Q: The target is a bacterial gamma-glutamylcyclotransferase AIG2-like domain-containing protein: MQHYLFVYGTLRQNANHPMHQLLAEHSCFGAMARYQARLYQVDYYPGAVPSNNSADQVVGELYQLIQPELLLPALDNYEECSPQFAQPHEYRREQQSVMLENGNSVVAWVYVYNRSTKGLTLIQSGDFLADKIAQ

The starting nanobody, numbered sequentially along its chain, is: EVQLVESGGGVVQPGGSLRLSCAASGFTSDYSFMSWVRQAPGKGPEWVSSIFWDGVLKLYADSVKGRFTISRDNSKNTLYLQMNSLRPEDTALYYCARDLYTKKGRNFDYSSQGTLVTVSS

Modelled complex:
């Protein structure tokens, strides 16, 4: 079974987090993609929440996983949603549909924000890296 | 029961070398990092180096890059720190820890007691 991961925050190539190296060592970059969701600034990192509004689009990167059995548990630790973290987790890992530029959809793993967005700033562009200009 | 037991500390002259070991037992370290942390007298803990459990991804603090090498032997469940070109400012209690390394930072849920490294002429 082929596994894909969609990343939209600190795991993106140009976010410069060391954990991107782990992703890169266990996957191949596939394409830029979009996820129908609203993107919020949670802290220095973002969170995406699924949306029924097709105008809500989150920009991200789709990776084809080479070693999902190794990579996904480590990323669950990174996202604090593995079993040793107390419920409710800040993120949950779900399979979600993401859209490629050619209009095709791919089912991919996504770390979906799992807490209230009340009081969080909406990232209007849907692109976490586009809004990091001043940082 | 989780146990982390380190060894290899001692007194060494500037420019010398030491190799620290840390044997782990009683937990699965799968999918996590193991880290070396040091604490100089009167100072807070300072992260030194981490290695992912597959042995490939290795991370170093800027202060030790090029001088220290982290490694692990999964058949012995043992973590190593090779420390070369030691300096007086490397004097500290060194301990190993399991590091969950989350998006919120280092998260050490188990650590050893520590082994003293003294670098003096």

A: Nothing here is measured; all structures and effects on binding are a model's predictions.

Q: The binder's Phe52, in CDR2, touches the target's Leu22, Leu70 and Ala74. Its Lys104, in CDR3, meets target Tyr45 and forms salt bridges with Glu80 and Glu90, near Arg115. How does F52N+K104R change predicted affinity?

A: It probably leaves it about unchanged, so the starting design remains the template. Arg104 keeps both salt bridges and hydrogen-bonds to target Tyr45. Asn52 retains only target Leu22, but binder Trp53 picks up target Leu22, His26 and Leu71, which may compensate.

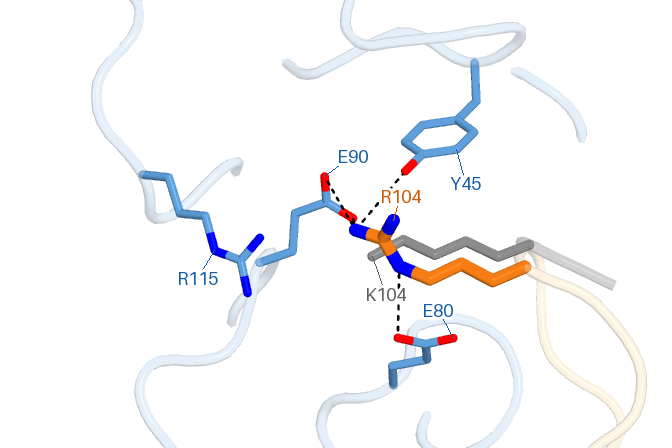
K104R beside target Tyr45, Glu80, Glu90 and Arg115, with the old side chain gray, the new one orange and target residues blue. Here and below, any dashes link polar atoms that lie close in one sampled model; the text follows the consensus of the predictions, so the two can differ.

Q: Binder Tyr31, in CDR1, lies against target Leu70, Pro73 and Ala74, with a backbone hydrogen bond to Asn77. Binder Asn107, in CDR3, grazes target Phe85. Would Y31K+N107W be worth keeping?

A: Yes, predicted binding improves, and this mutant becomes the template. Lys31 keeps only target Leu70, while Trp107 rests against target Phe85. Binder Phe33, Phe52 and Val56 gain target Leu22, His26 and Glu25, respectively. A closer fit along that helix may explain the gain, though neither edit can be credited alone.

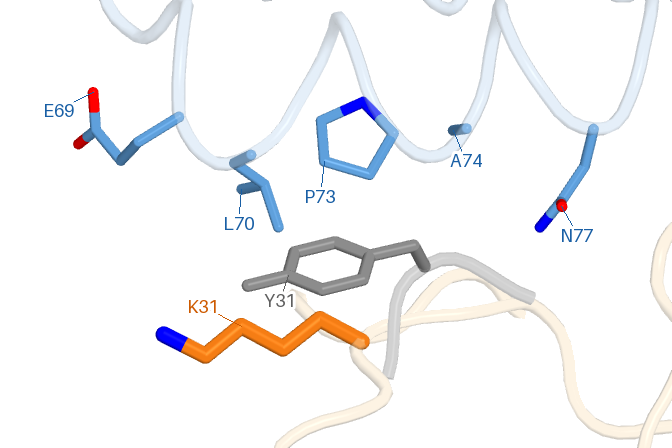
Y31K beside target Leu70, Pro73, Ala74 and Asn77.

Q: Binder Ser32 has no stable target contact, and Trp107 leans on target Phe85. Does S32Y+W107N help, hurt or make no difference?

A: It is predicted to hurt badly. Tyr32 only brushes target Gln84, Asn107 loses target Phe85, and binder Phe52 leaves target His26 and Leu70. The bulky tyrosine may disturb the neighboring loops, but the two edits cannot be separated.

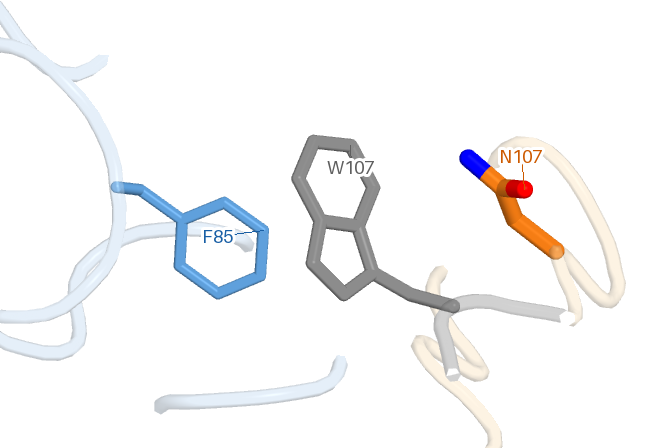
W107N beside target Phe85.

Q: Binder Leu59 touches target Pro18, while Leu100, in CDR3, sits against target Asn77, Gln84 and Phe85. Would you expect L59N+L100T to loosen the hold?

A: Yes, the modelled hold loosens greatly. Asn59 skims target Gln21, Leu22 and Glu25, and Thr100 has no lasting contact. Trading both leucines for smaller polar residues probably sacrifices useful hydrophobic packing.

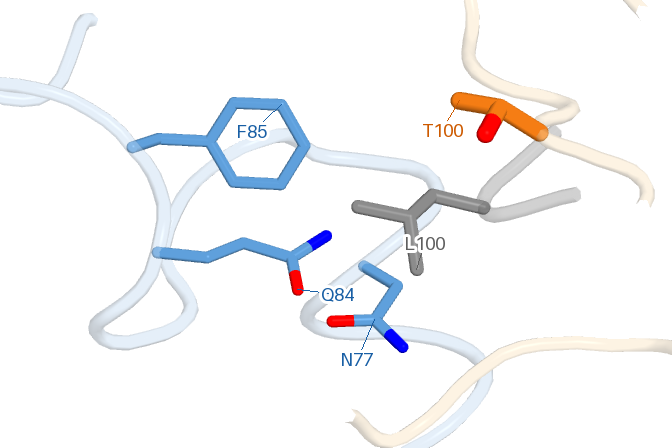
L100T beside target Asn77, Gln84 and Phe85.

Q: How does L100I, at that same patch of target Asn77, Gln84 and Phe85, change predicted affinity?

A: It probably lowers it sharply. Ile100 reaches the same residues, but binder Phe52 loses target Leu70 and binder Trp107 loses target Phe85. Branching closer to the backbone may shift the loop, which suggests that hydrophobicity alone is insufficient here.

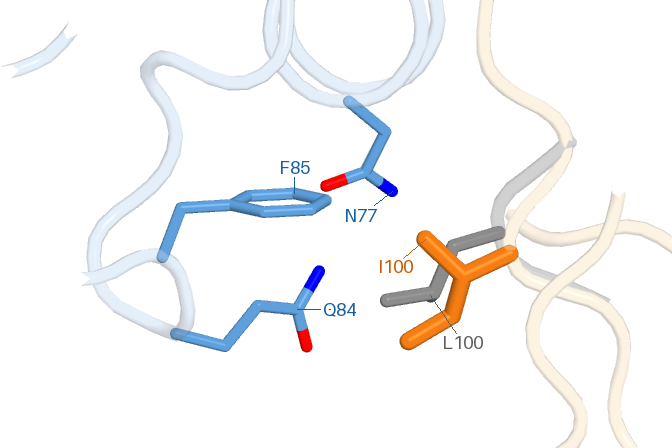
L100I beside target Asn77, Gln84 and Phe85.

Q: Binder Lys103 forms a salt bridge with target Glu79, lies against Tyr45 and Tyr78, and has backbone hydrogen bonds with Tyr44 and Tyr78. Would K103D be worth adopting?

A: No, predicted binding declines steeply, and the model cannot place the binder reliably. Aspartate would probably repel target Glu79, and it lacks lysine's long carbon chain to lay along the tyrosines.

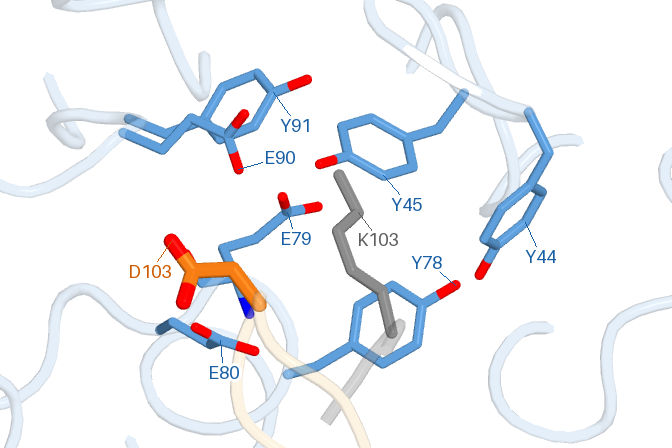
K103D laid onto the template's pose, near target Tyr44, Tyr45, Tyr78 and Glu79.

Q: Binder Leu100 and Trp107 share target Phe85, with the leucine also reaching Asn77 and Gln84. How would you rate L100Q+W107R?

A: It hurts greatly in the prediction. Neither new residue keeps a stable contact. Polar and charged side chains probably suit this phenylalanine poorly, although each edit's share is unknown.

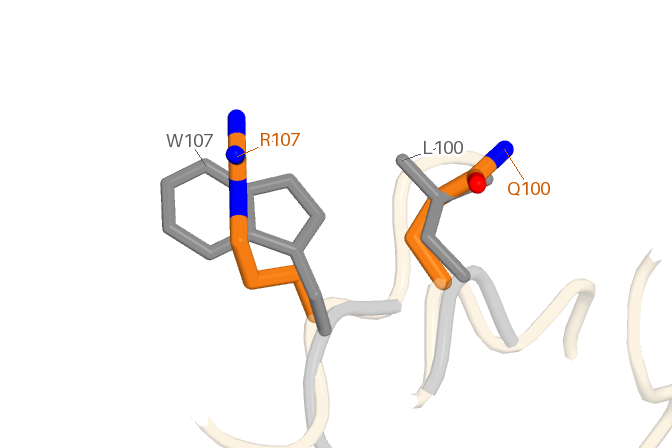
L100Q+W107R, with the old binder laid onto the new pose and no target residue near enough to draw.

Q: Would you expect L100W, again facing target Asn77, Gln84 and Phe85, to loosen the hold?

A: Yes, the computed hold is much weaker. Trp100 keeps only target Asn77, and binder Lys31, Phe52 and Val56 also lose contacts. With isoleucine faring badly too, the site appears to need leucine's particular shape.

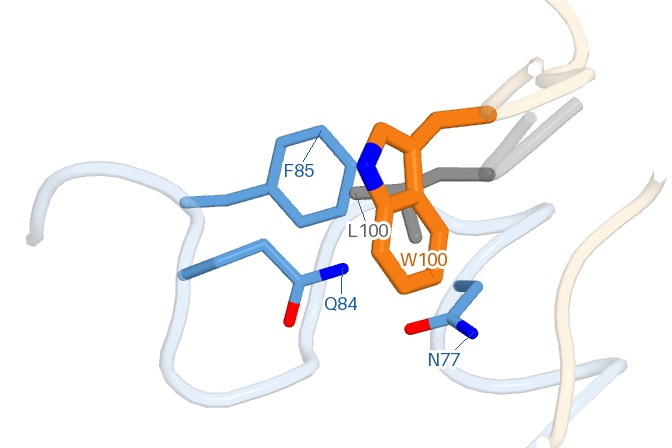
L100W beside target Asn77, Gln84 and Phe85.

Q: The template's Phe52 spans the target's helical residues Leu22, His26, Leu70 and Ala74. What does F52H do to predicted affinity?

A: It probably lowers it a great deal. His52 makes no persistent contact, and binder Lys31 and Asp54 lose target Leu70. The more polar ring seems a poor match for this largely hydrophobic surface, and binder Trp53 gains nothing to compensate this time.

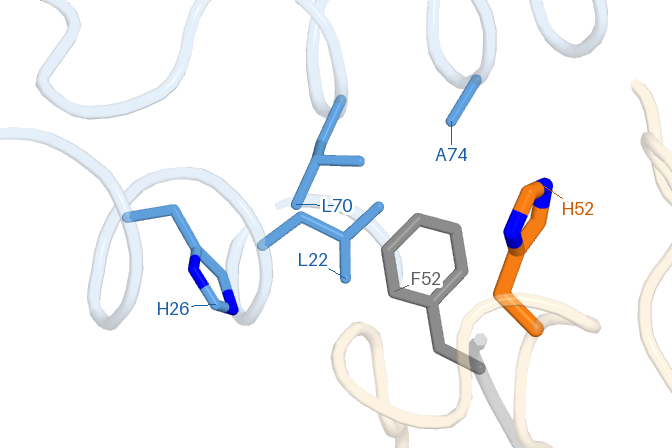
F52H beside target Leu22, His26, Leu70 and Ala74.

Q: Binder Leu59 rests on target Pro18. Would L59I be worth keeping?

A: No, predicted binding declines, though less severely. Ile59 only grazes the proline, probably because moving the branch leaves less bulk where the ring sits.

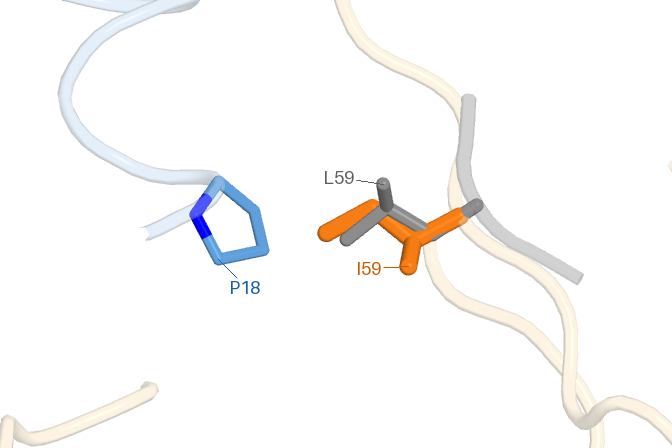
L59I beside target Pro18.

Q: Binder Phe52 covers the patch around target Leu22 and Leu70, and Lys104 meets target Tyr45, Glu80 and Glu90. Is F52L+K104R helpful, harmful or neutral?

A: It is predicted to be very harmful. Leu52 merely brushes target Ala74, while Arg104 keeps the salt bridges but loses target Tyr45. Since the earlier mutant carrying Arg104 holds level, uncompensated loss of the phenyl ring is the likelier cause, though it is not isolated.

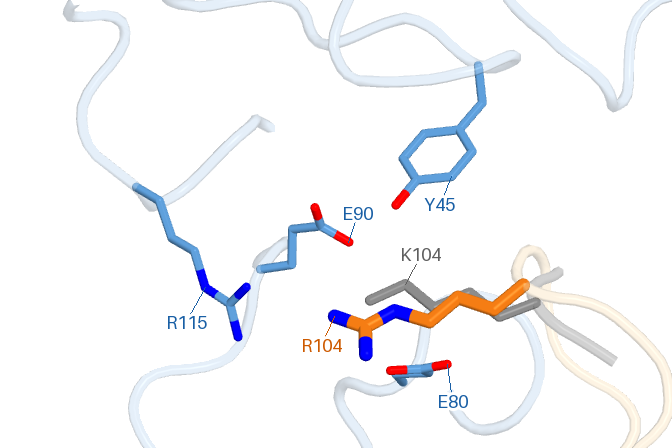
K104R beside target Tyr45, Glu80, Glu90 and Arg115.

Q: Binder Thr102 hydrogen-bonds to target Glu80 and touches Phe85, while binder Lys104 pairs with target Glu80 and Glu90. Would you expect T102F+K104E to loosen the hold?

A: Yes, the predicted hold is far looser, and no dependable bound arrangement emerges. Phe102 lacks the hydrogen-bonding hydroxyl, and Glu104 would face the target's glutamates with a like charge. Either could be responsible.

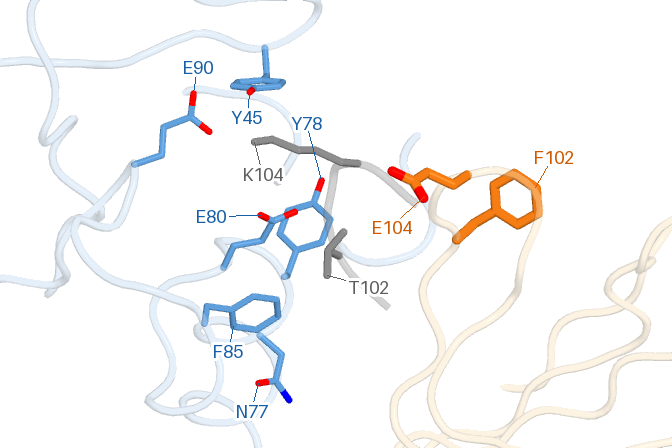
T102F+K104E laid onto the template's pose, near target Tyr45, Glu80, Phe85 and Glu90.

Q: Binder Trp53, in CDR2, lies against target Leu70. How does W53V change predicted affinity?

A: It probably lowers it drastically. Val53 has no stable contact and the binder shifts, its Phe52 leaving target Leu22 and His26 and gaining Pro73. The large ring may help position the whole loop.

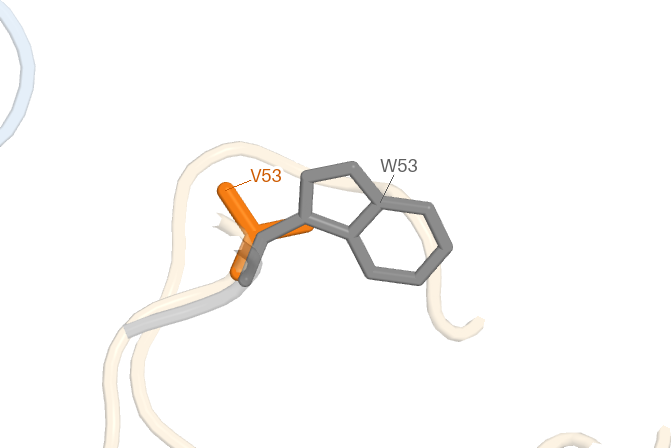
W53V, with the old binder laid onto the new pose and no target residue near enough to draw.

Q: Binder Trp107 sits against target Phe85. Would W107V be worth adopting?

A: Yes, predicted binding improves, and this mutant becomes the template. Val107 only skims target Phe85, while binder Lys103 adds packing against target Glu79. A compact side chain may let CDR3 settle better, but the contacts do not fully explain the gain.

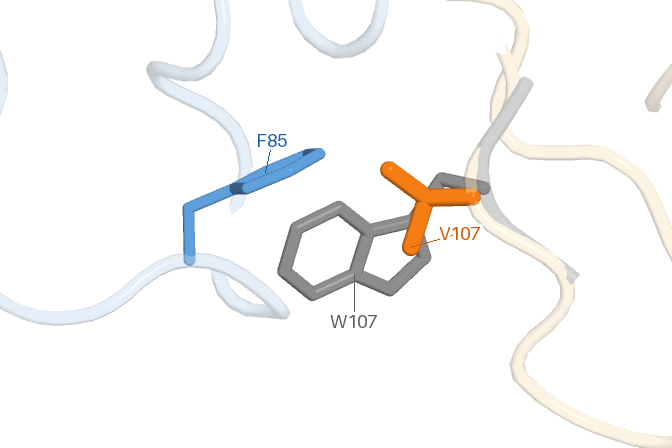
W107V beside target Phe85.

Q: Binder Val56, in CDR2, touches target Glu25 and His26. How would you rate V56K?

A: It is about neutral in the prediction, so the template keeps valine. Lys56 touches the same residues without forming a salt bridge, suggesting that its charge adds little.

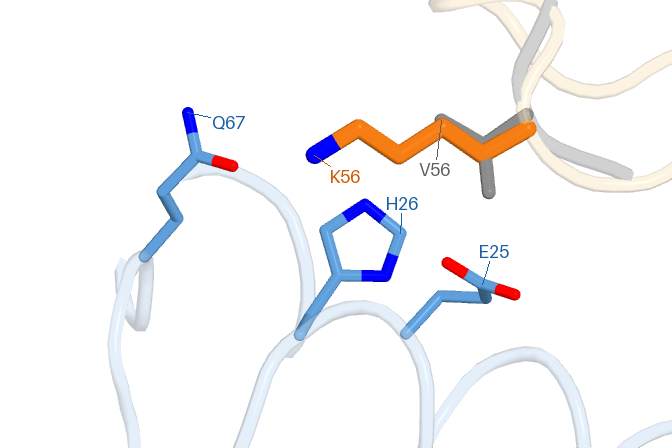
V56K beside target Glu25, His26 and Gln67.

Q: Which design comes out best overall?

A: The one carrying Y31K+N107V relative to the start, which it is predicted to outperform: EVQLVESGGGVVQPGGSLRLSCAASGFTSDKSFMSWVRQAPGKGPEWVSSIFWDGVLKLYADSVKGRFTISRDNSKNTLYLQMNSLRPEDTALYYCARDLYTKKGRVFDYSSQGTLVTVSS

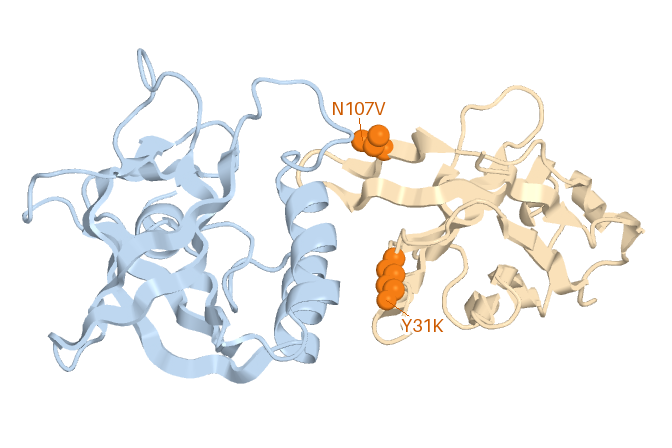
The final complex, with the target pale blue, the binder pale orange and the side chains changed by Y31K+N107V as orange spheres.

Q: What does this target want from a binder?

A: The predictions favor hydrophobic cover for its helices and positive charge for its acidic patch. Binder Phe52 and Trp53 supply aromatic rings around target Leu70, and binder Leu59 fits target Pro18. In CDR3, Leu100 fits against target Asn77, Gln84 and Phe85, Thr102 hydrogen-bonds to target Glu80, and Lys103 and Lys104 pair with target Glu79, Glu80 and Glu90. Binder position 107 does better with valine than tryptophan, while 56 accepts valine or lysine.

They disfavor acidic residues facing those glutamates, most clearly at binder position 103, and shrinking Trp53. Replacing Phe52 is tolerated only in the mutant where Trp53 gains contacts. At binder positions 59 and 100, even isoleucine is a poor substitute for leucine, so shape appears to matter alongside chemistry.